The target was the archaeal ribonuclease VapC9.

Target sequence: MKVLLDTNILMAPEQLGLDVFSELERLGYLEWLVPQPVIEELSWLSEHSKKGRDRRAARVGLGLAARCARIPGYGEADDILETLAVDLGAAVLTSDRELKKRLSRRGITVIYPRQSRYLEIAMQKEY

Starting nanobody, numbered sequentially along the chain: QVKLEESGGGLVQAGGSLRLSCAASERISRKSLVAWFRQAPGAEREFVAVIDWKDGYTYYADSVKGRFTISRDNAKVTVYLQMNNLKREDTAVYFCAVGTETTSFLNVDTYDYWGQGTQVTVSS

Here is the predicted structure of the unmutated complex.
Amino acid sequence: MKVLLDTNILMAPEQLGLDVFSELERLGYLEWLVPQPVIEELSWLSEHSKKGRDRRAARVGLGLAARCARIPGYGEADDILETLAVDLGAAVLTSDRELKKRLSRRGITVIYPRQSRYLEIAMQKEY
Amino acid sequence: QVKLEESGGGLVQAGGSLRLSCAASERISRKSLVAWFRQAPGAEREFVAVIDWKDGYTYYADSVKGRFTISRDNAKVTVYLQMNNLKREDTAVYFCAVGTETTSFLNVDTYDYWGQGTQVTVSS
Repeated sequence: MKVLLDTNILMAPEQLGLDVFSELERLGYLEWLVPQPVIEELSWLSEHSKKGRDRRAARVGLGLAARCARIPGYGEADDILETLAVDLGAAVLTSDRELKKRLSRRGITVIYPRQSRYLEIAMQKEY
Repeated sequence: QVKLEESGGGLVQAGGSLRLSCAASERISRKSLVAWFRQAPGAEREFVAVIDWKDGYTYYADSVKGRFTISRDNAKVTVYLQMNNLKREDTAVYFCAVGTETTSFLNVDTYDYWGQGTQVTVSS
């Protein structure tokens, strides 16, 4: 199964101690995808974030992204993640609650961190 | 305004090779995707291959992976599609496209400029 990763998730191993790839494998997601705008954001943060912790986390995130398949695209990261998820039939791994809601409304499978220790597949809710 | 001119199409026997070219009329900005799409009769345009103009990264549809190679010549502002081991299902009009800002590589609607297409016909 395919999964798209966002910037915050790729920074999570350094910031939260979460083993993202082991958890994705546990959930059956073996094809890890990173959109080009996410790589560009990580590169920018690694050089320009005011906090040294965030610069280091972004550098770690770039190393993790190198283990993923890079997906071409330009534009706002959330828009590209949504479009690619539909086009590729991929889940999205994100910690952003607003993005999670947006993607779930489109019927896109969302994976998110729980208690900073493991990943969980979001259940769709009816409104 | 970028004009795109495809060439290199034609008739070829199955198992054969063709090389398509797409020449741009002016420089392509660094934050651009240049892609090949194809359209068989009665079908929608489908993604074939893309090159990221910024760093030369390439991506392929599963149906052509290992047989087709996209490449570029920055000096000539030209993109190529080398098509090897051609199959009957590769028969289509091949289009070159450039997306310069907000572009998703699979989405035809996000590409800003299109060539007129070149016919590729693969016979048995």

All structures and outcomes below were computed with a structure prediction model, not measured, and real binding may differ.

## Candidate 1

The nanobody replacements S32->L + L33->Y + Y59->I + F105->K came out far behind the starting design in the prediction. Binder L33, Y59 and F105 had surrounded target P72, also reaching Y74, I71 and L84, while S32 only grazed Y74. The variant could not be placed reliably. Disruption of this largely nonpolar contact was a plausible cause, though no single replacement could be blamed.

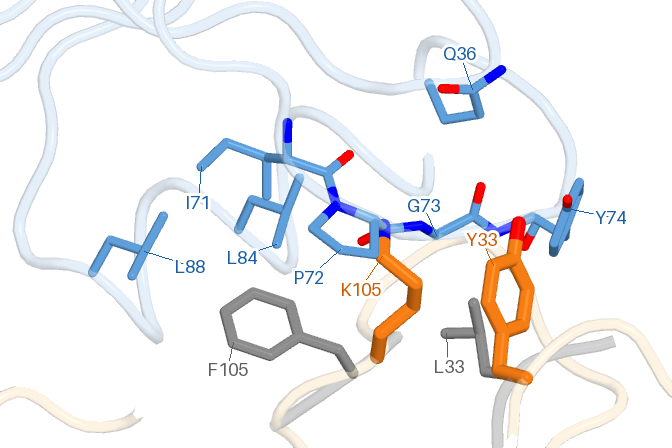
F105->K and L33->Y overlaid on the earlier pose near target I71, P72, Y74 and L84, with old side chains gray, new ones orange and target residues blue. Each close-up shows one of several predicted models, with close polar atoms joined by dashes; the text follows the consensus of the predictions, so the two can differ.

## Candidate 2

With L33->F alone, predicted affinity was lower. This CDR1 leucine had rested against target P72 and Y74, and phenylalanine gave no dependable pose. The space may have been too tight for a rigid aromatic ring.

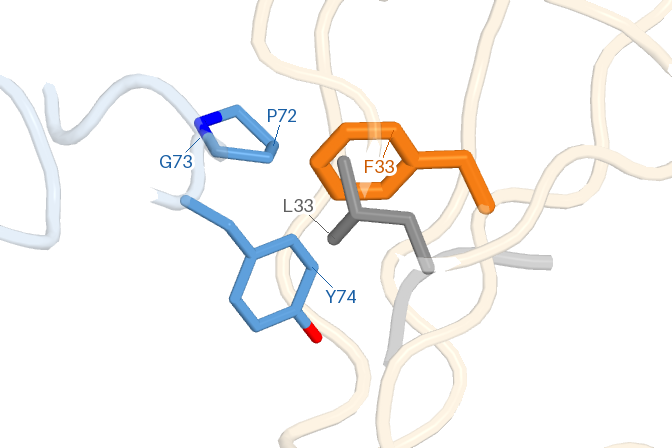
L33->F beside target P72, G73 and Y74.

## Candidate 3

T102->Y was predicted to be strongly deleterious. The CDR3 threonine had only brushed target Y74 and G75, yet tyrosine left the binding mode uncertain. A large ring probably did not fit so near the target loop.

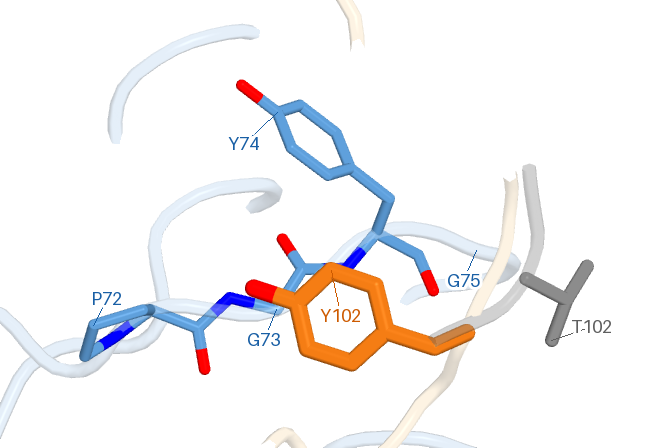
T102->Y overlaid on the earlier pose near target Y74 and G75.

## Candidate 4

K54->S + E101->D + T103->A was predicted to be neutral. In CDR2, position 54 traded a salt bridge with target E40 for a hydrogen bond to Y74. In CDR3, D101 remained peripheral, and position 103 exchanged its backbone hydrogen bond with Y74 for light contact with target G73, Y74, I80 and L84. Either these interactions mattered little or the changes offset one another.

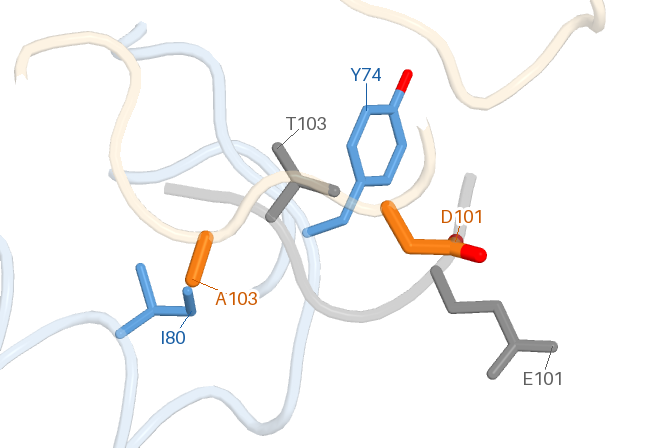
T103->A and E101->D with target Y74 and I80.

## Candidate 5

T100->I + T103->A + N107->R, all in CDR3, came out ahead in the prediction and became the running best. Position 100 had no persistent target contact before or after. A103 again gave up the backbone bond to target Y74 and lay loosely near P72 to Y74 and I80. R107 pressed against target D87, which asparagine had hardly reached. A long, positive side chain plausibly suited that acidic helix residue, but its contribution was not isolated.

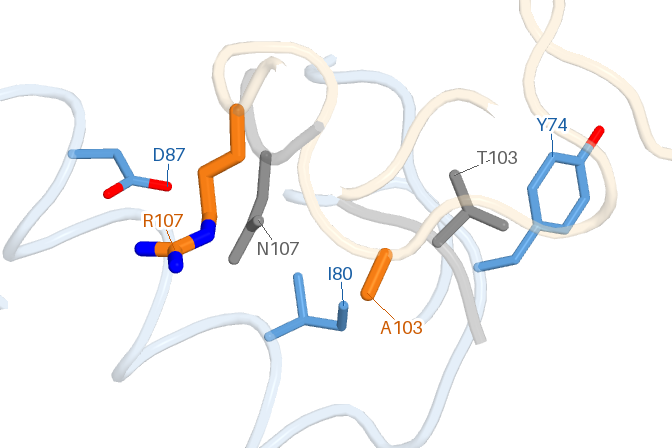
T103->A and N107->R with target Y74, I80 and D87.

## Candidate 6

L106->D was expected to hurt severely. The CDR3 leucine had lain against target D87 and L88, and aspartate yielded no reliable complex. It probably both removed nonpolar contact and placed a negative charge beside another.

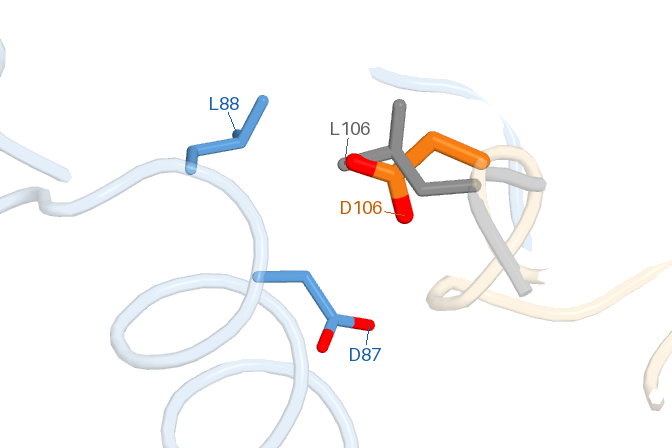
L106->D overlaid on the earlier pose near target D87 and L88.

## Candidate 7

Predicted affinity was much higher with D55->T, which was carried forward. The CDR2 aspartate had formed a salt bridge with target R70, whereas threonine merely skimmed Q36. Binder D52 gained a hydrogen bond to target Q36 and contact with P72, and binder Y57 reached I39, although F105 lost contact with target I71. Releasing the salt bridge may have let CDR2 settle into a better overall fit.

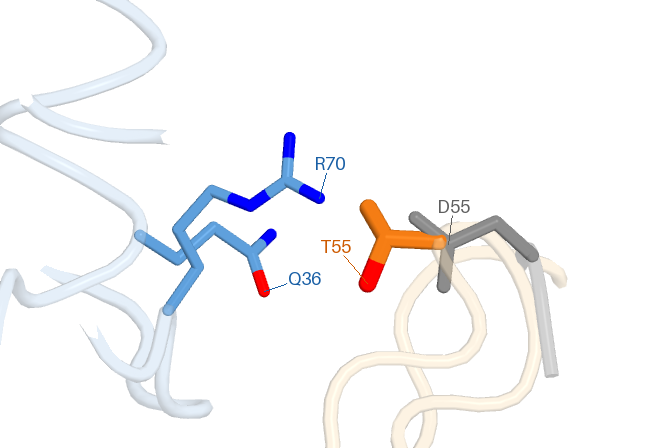
D55->T with target Q36 and R70.

## Candidate 8

R30->S left predicted affinity about the same, and the running best stood. Both residues at this CDR1 position made only slight contact with target Y74, suggesting that the side chain contributed little. The hydrogen bond from binder D52 to target Q36 disappeared without evident cost.

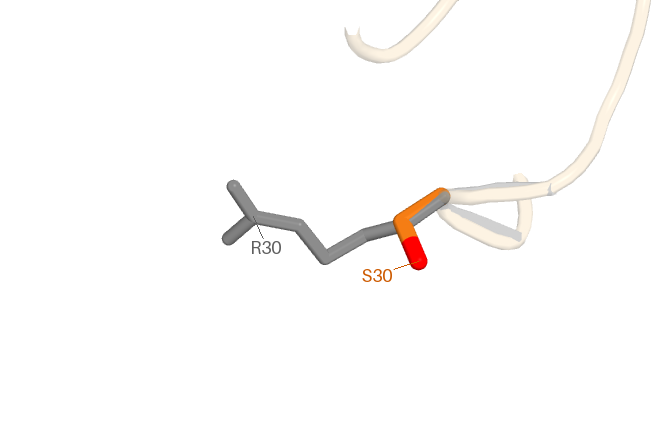
R30->S, with no target residue close enough to be drawn.

## Candidate 9

R107->K came out level in the prediction and was not kept. Arginine by now both contacted target D87 and formed a salt bridge with it. Lysine retained only the salt bridge, and binder D52 again lost its bond to target Q36. Either positive side chain appeared adequate here.

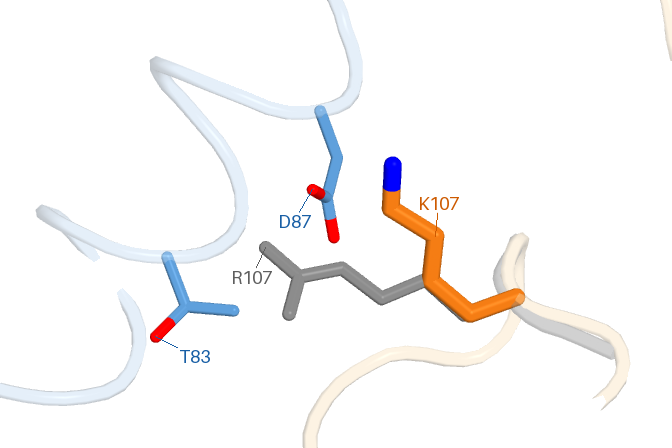
R107->K with target T83 and D87.

## Candidate 10

K31->R + E101->N + S104->R + L106->V was predicted to be beneficial and became the running best. Binder R31 preserved the lysine's contact with target Y74, while N101 touched that ring less than glutamate had. R104 replaced serine's hydrogen bond to target D87 with a salt bridge, which binder R107 lost, and also lay against T83. V106 stayed on target D87 but left L88, and binder A103 settled onto G73 and I80. Closer seating of CDR3 against the helix may have explained the gain, though the replacements were not tested separately.

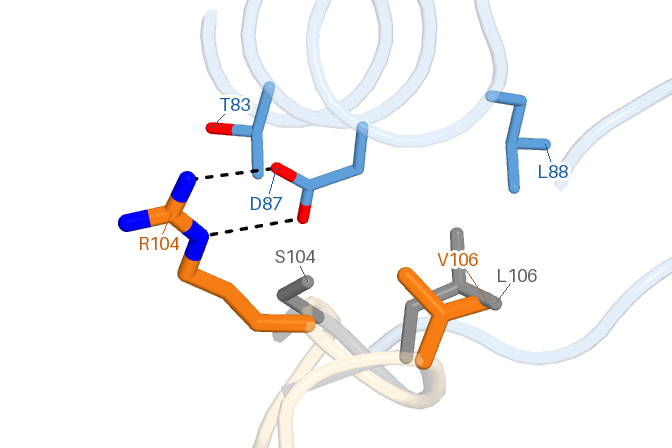
S104->R and L106->V with target T83, D87 and L88.

## Candidate 11

For T55->I + Y59->R + F105->M, predicted affinity fell sharply. Binder T55 had been marginal, near target Q36. By this stage, however, binder Y59 covered target L33, I71 and L88, and binder F105 covered P72, L84 and L88. No trustworthy pose emerged, perhaps because both aromatic rings had been removed from this hydrophobic surface and a charge introduced.

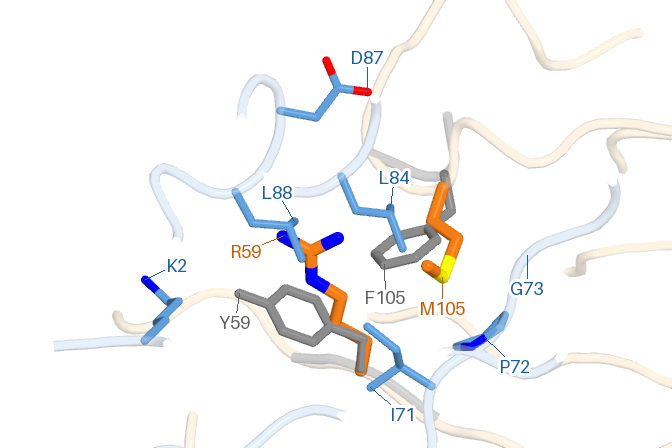
Y59->R and F105->M overlaid on the earlier pose near target I71, P72, L84 and L88.

## Candidate 12

F105->V came out behind in the prediction. Where phenylalanine had fitted against target P72, L84 and L88, valine only grazed I71 to G73 and L84. Binder V106 gained contact with target L88, but Y57 lost I71, and A103 lost G73 and I80. Valine was presumably too small to fill the site and support its neighbors.

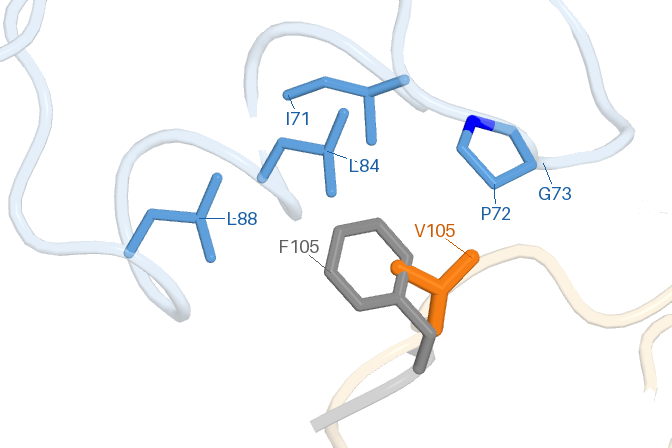
F105->V with target I71, P72, L84 and L88.

## Candidate 13

R30->K + T55->I + Y57->N + Y59->E was expected to hurt greatly. Binder R30 had been hydrogen-bonded through its backbone to target Y74, and T55 had just reached Q36. Binder Y57 had spanned target Q36, I39 and R70 to P72, while Y59 lay on target L33, I71 and L88. The variant's placement was unresolved. Exchanging both CDR2 tyrosines for smaller polar residues seemed the likeliest cause, though this was not isolated.

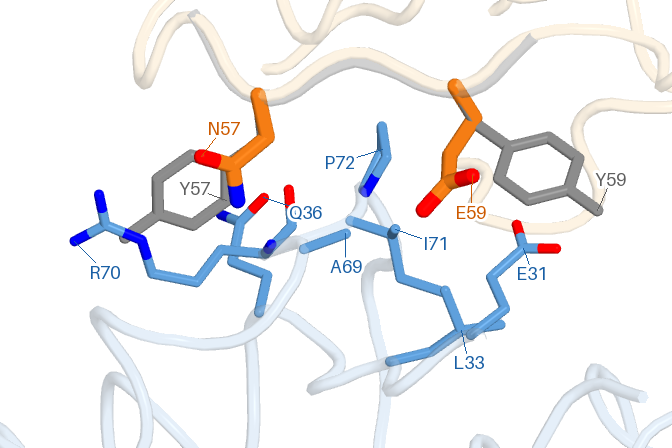
Y57->N and Y59->E overlaid on the earlier pose near target L33, Q36, R70, I71 and P72.

## Candidate 14

I28->L + R30->S + K54->S made little difference to predicted affinity and was not adopted. Binder position 28 stayed off the interface, and S30 kept the backbone hydrogen bond to target Y74, which needed no particular side chain. Binder K54 no longer had a lasting contact, and serine only brushed target Y74. A new hydrogen bond from binder Y59 to target K2 brought no apparent net benefit.

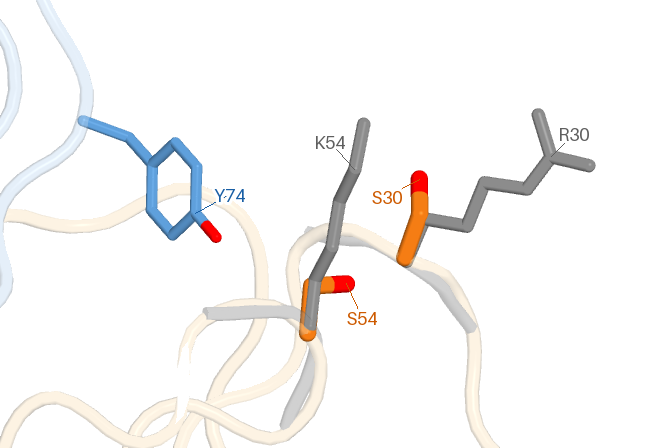
R30->S and K54->S with target Y74.

## Candidate 15

S32->W + Y57->D + N101->F + A103->W fell far behind in the prediction. Binder W32 lost serine's faint contact with target Y74, and F101 remained as peripheral as asparagine. W103 extended beyond target G73 and I80 to Y74, D79 and T83. D57 formed a salt bridge with target R70 but gave up the tyrosine's contacts with Q36, I39, I71 and P72. The bridge to target D87 moved from binder R104 to R107, and Y59 bonded to target K2. The added contacts may have failed to offset the loss of Y57, or the bulkier residues may have strained the loops.

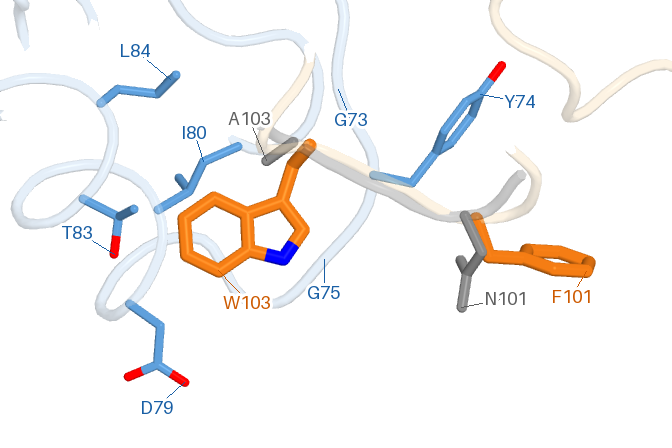
A103->W and N101->F with target G73, Y74, D79, I80 and T83.

## Final design and target preferences

Candidate 10 was the overall best, with a confidently modelled interface and much higher predicted affinity than the start. It carried K31->R + D55->T + T100->I + E101->N + T103->A + S104->R + L106->V + N107->R.

Final sequence: QVKLEESGGGLVQAGGSLRLSCAASERISRRSLVAWFRQAPGAEREFVAVIDWKTGYTYYADSVKGRFTISRDNAKVTVYLQMNNLKREDTAVYFCAVGINTARFVRVDTYDYWGQGTQVTVSS

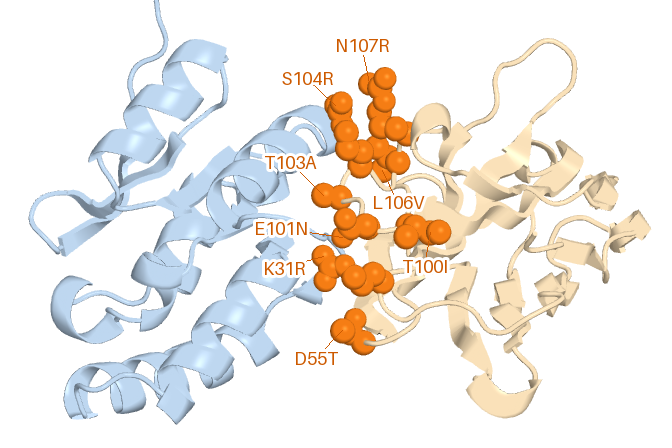
The final complex, with the target pale blue, the nanobody pale orange and side chains differing from the start as orange spheres.

The predictions favored broad coverage of target I71, P72, L84 and L88 by binder Y57, Y59 and F105, with single-replacement evidence for the large ring at 105. Target Y74 was held by binder R31, L33 and D52 and by backbone hydrogen bonds from positions 30 and 102. Around target D87, the favored designs had positive residues at 104 and 107 and leucine or valine at 106, with alanine at 103 against target I80. At the edge, the unchanged framework residues D62 and K65 formed salt bridges with target K2 and E31, respectively, although D62 also lay near the like-charged E31.

The predictions disfavored aromatic rings at binder positions 33 and 102, aspartate at 106 and a small side chain at 105, and every combination that removed Y57 or Y59 fared badly. Threonine was strongly preferred to aspartate at 55, suggesting that overall fit mattered more than a salt bridge to target R70.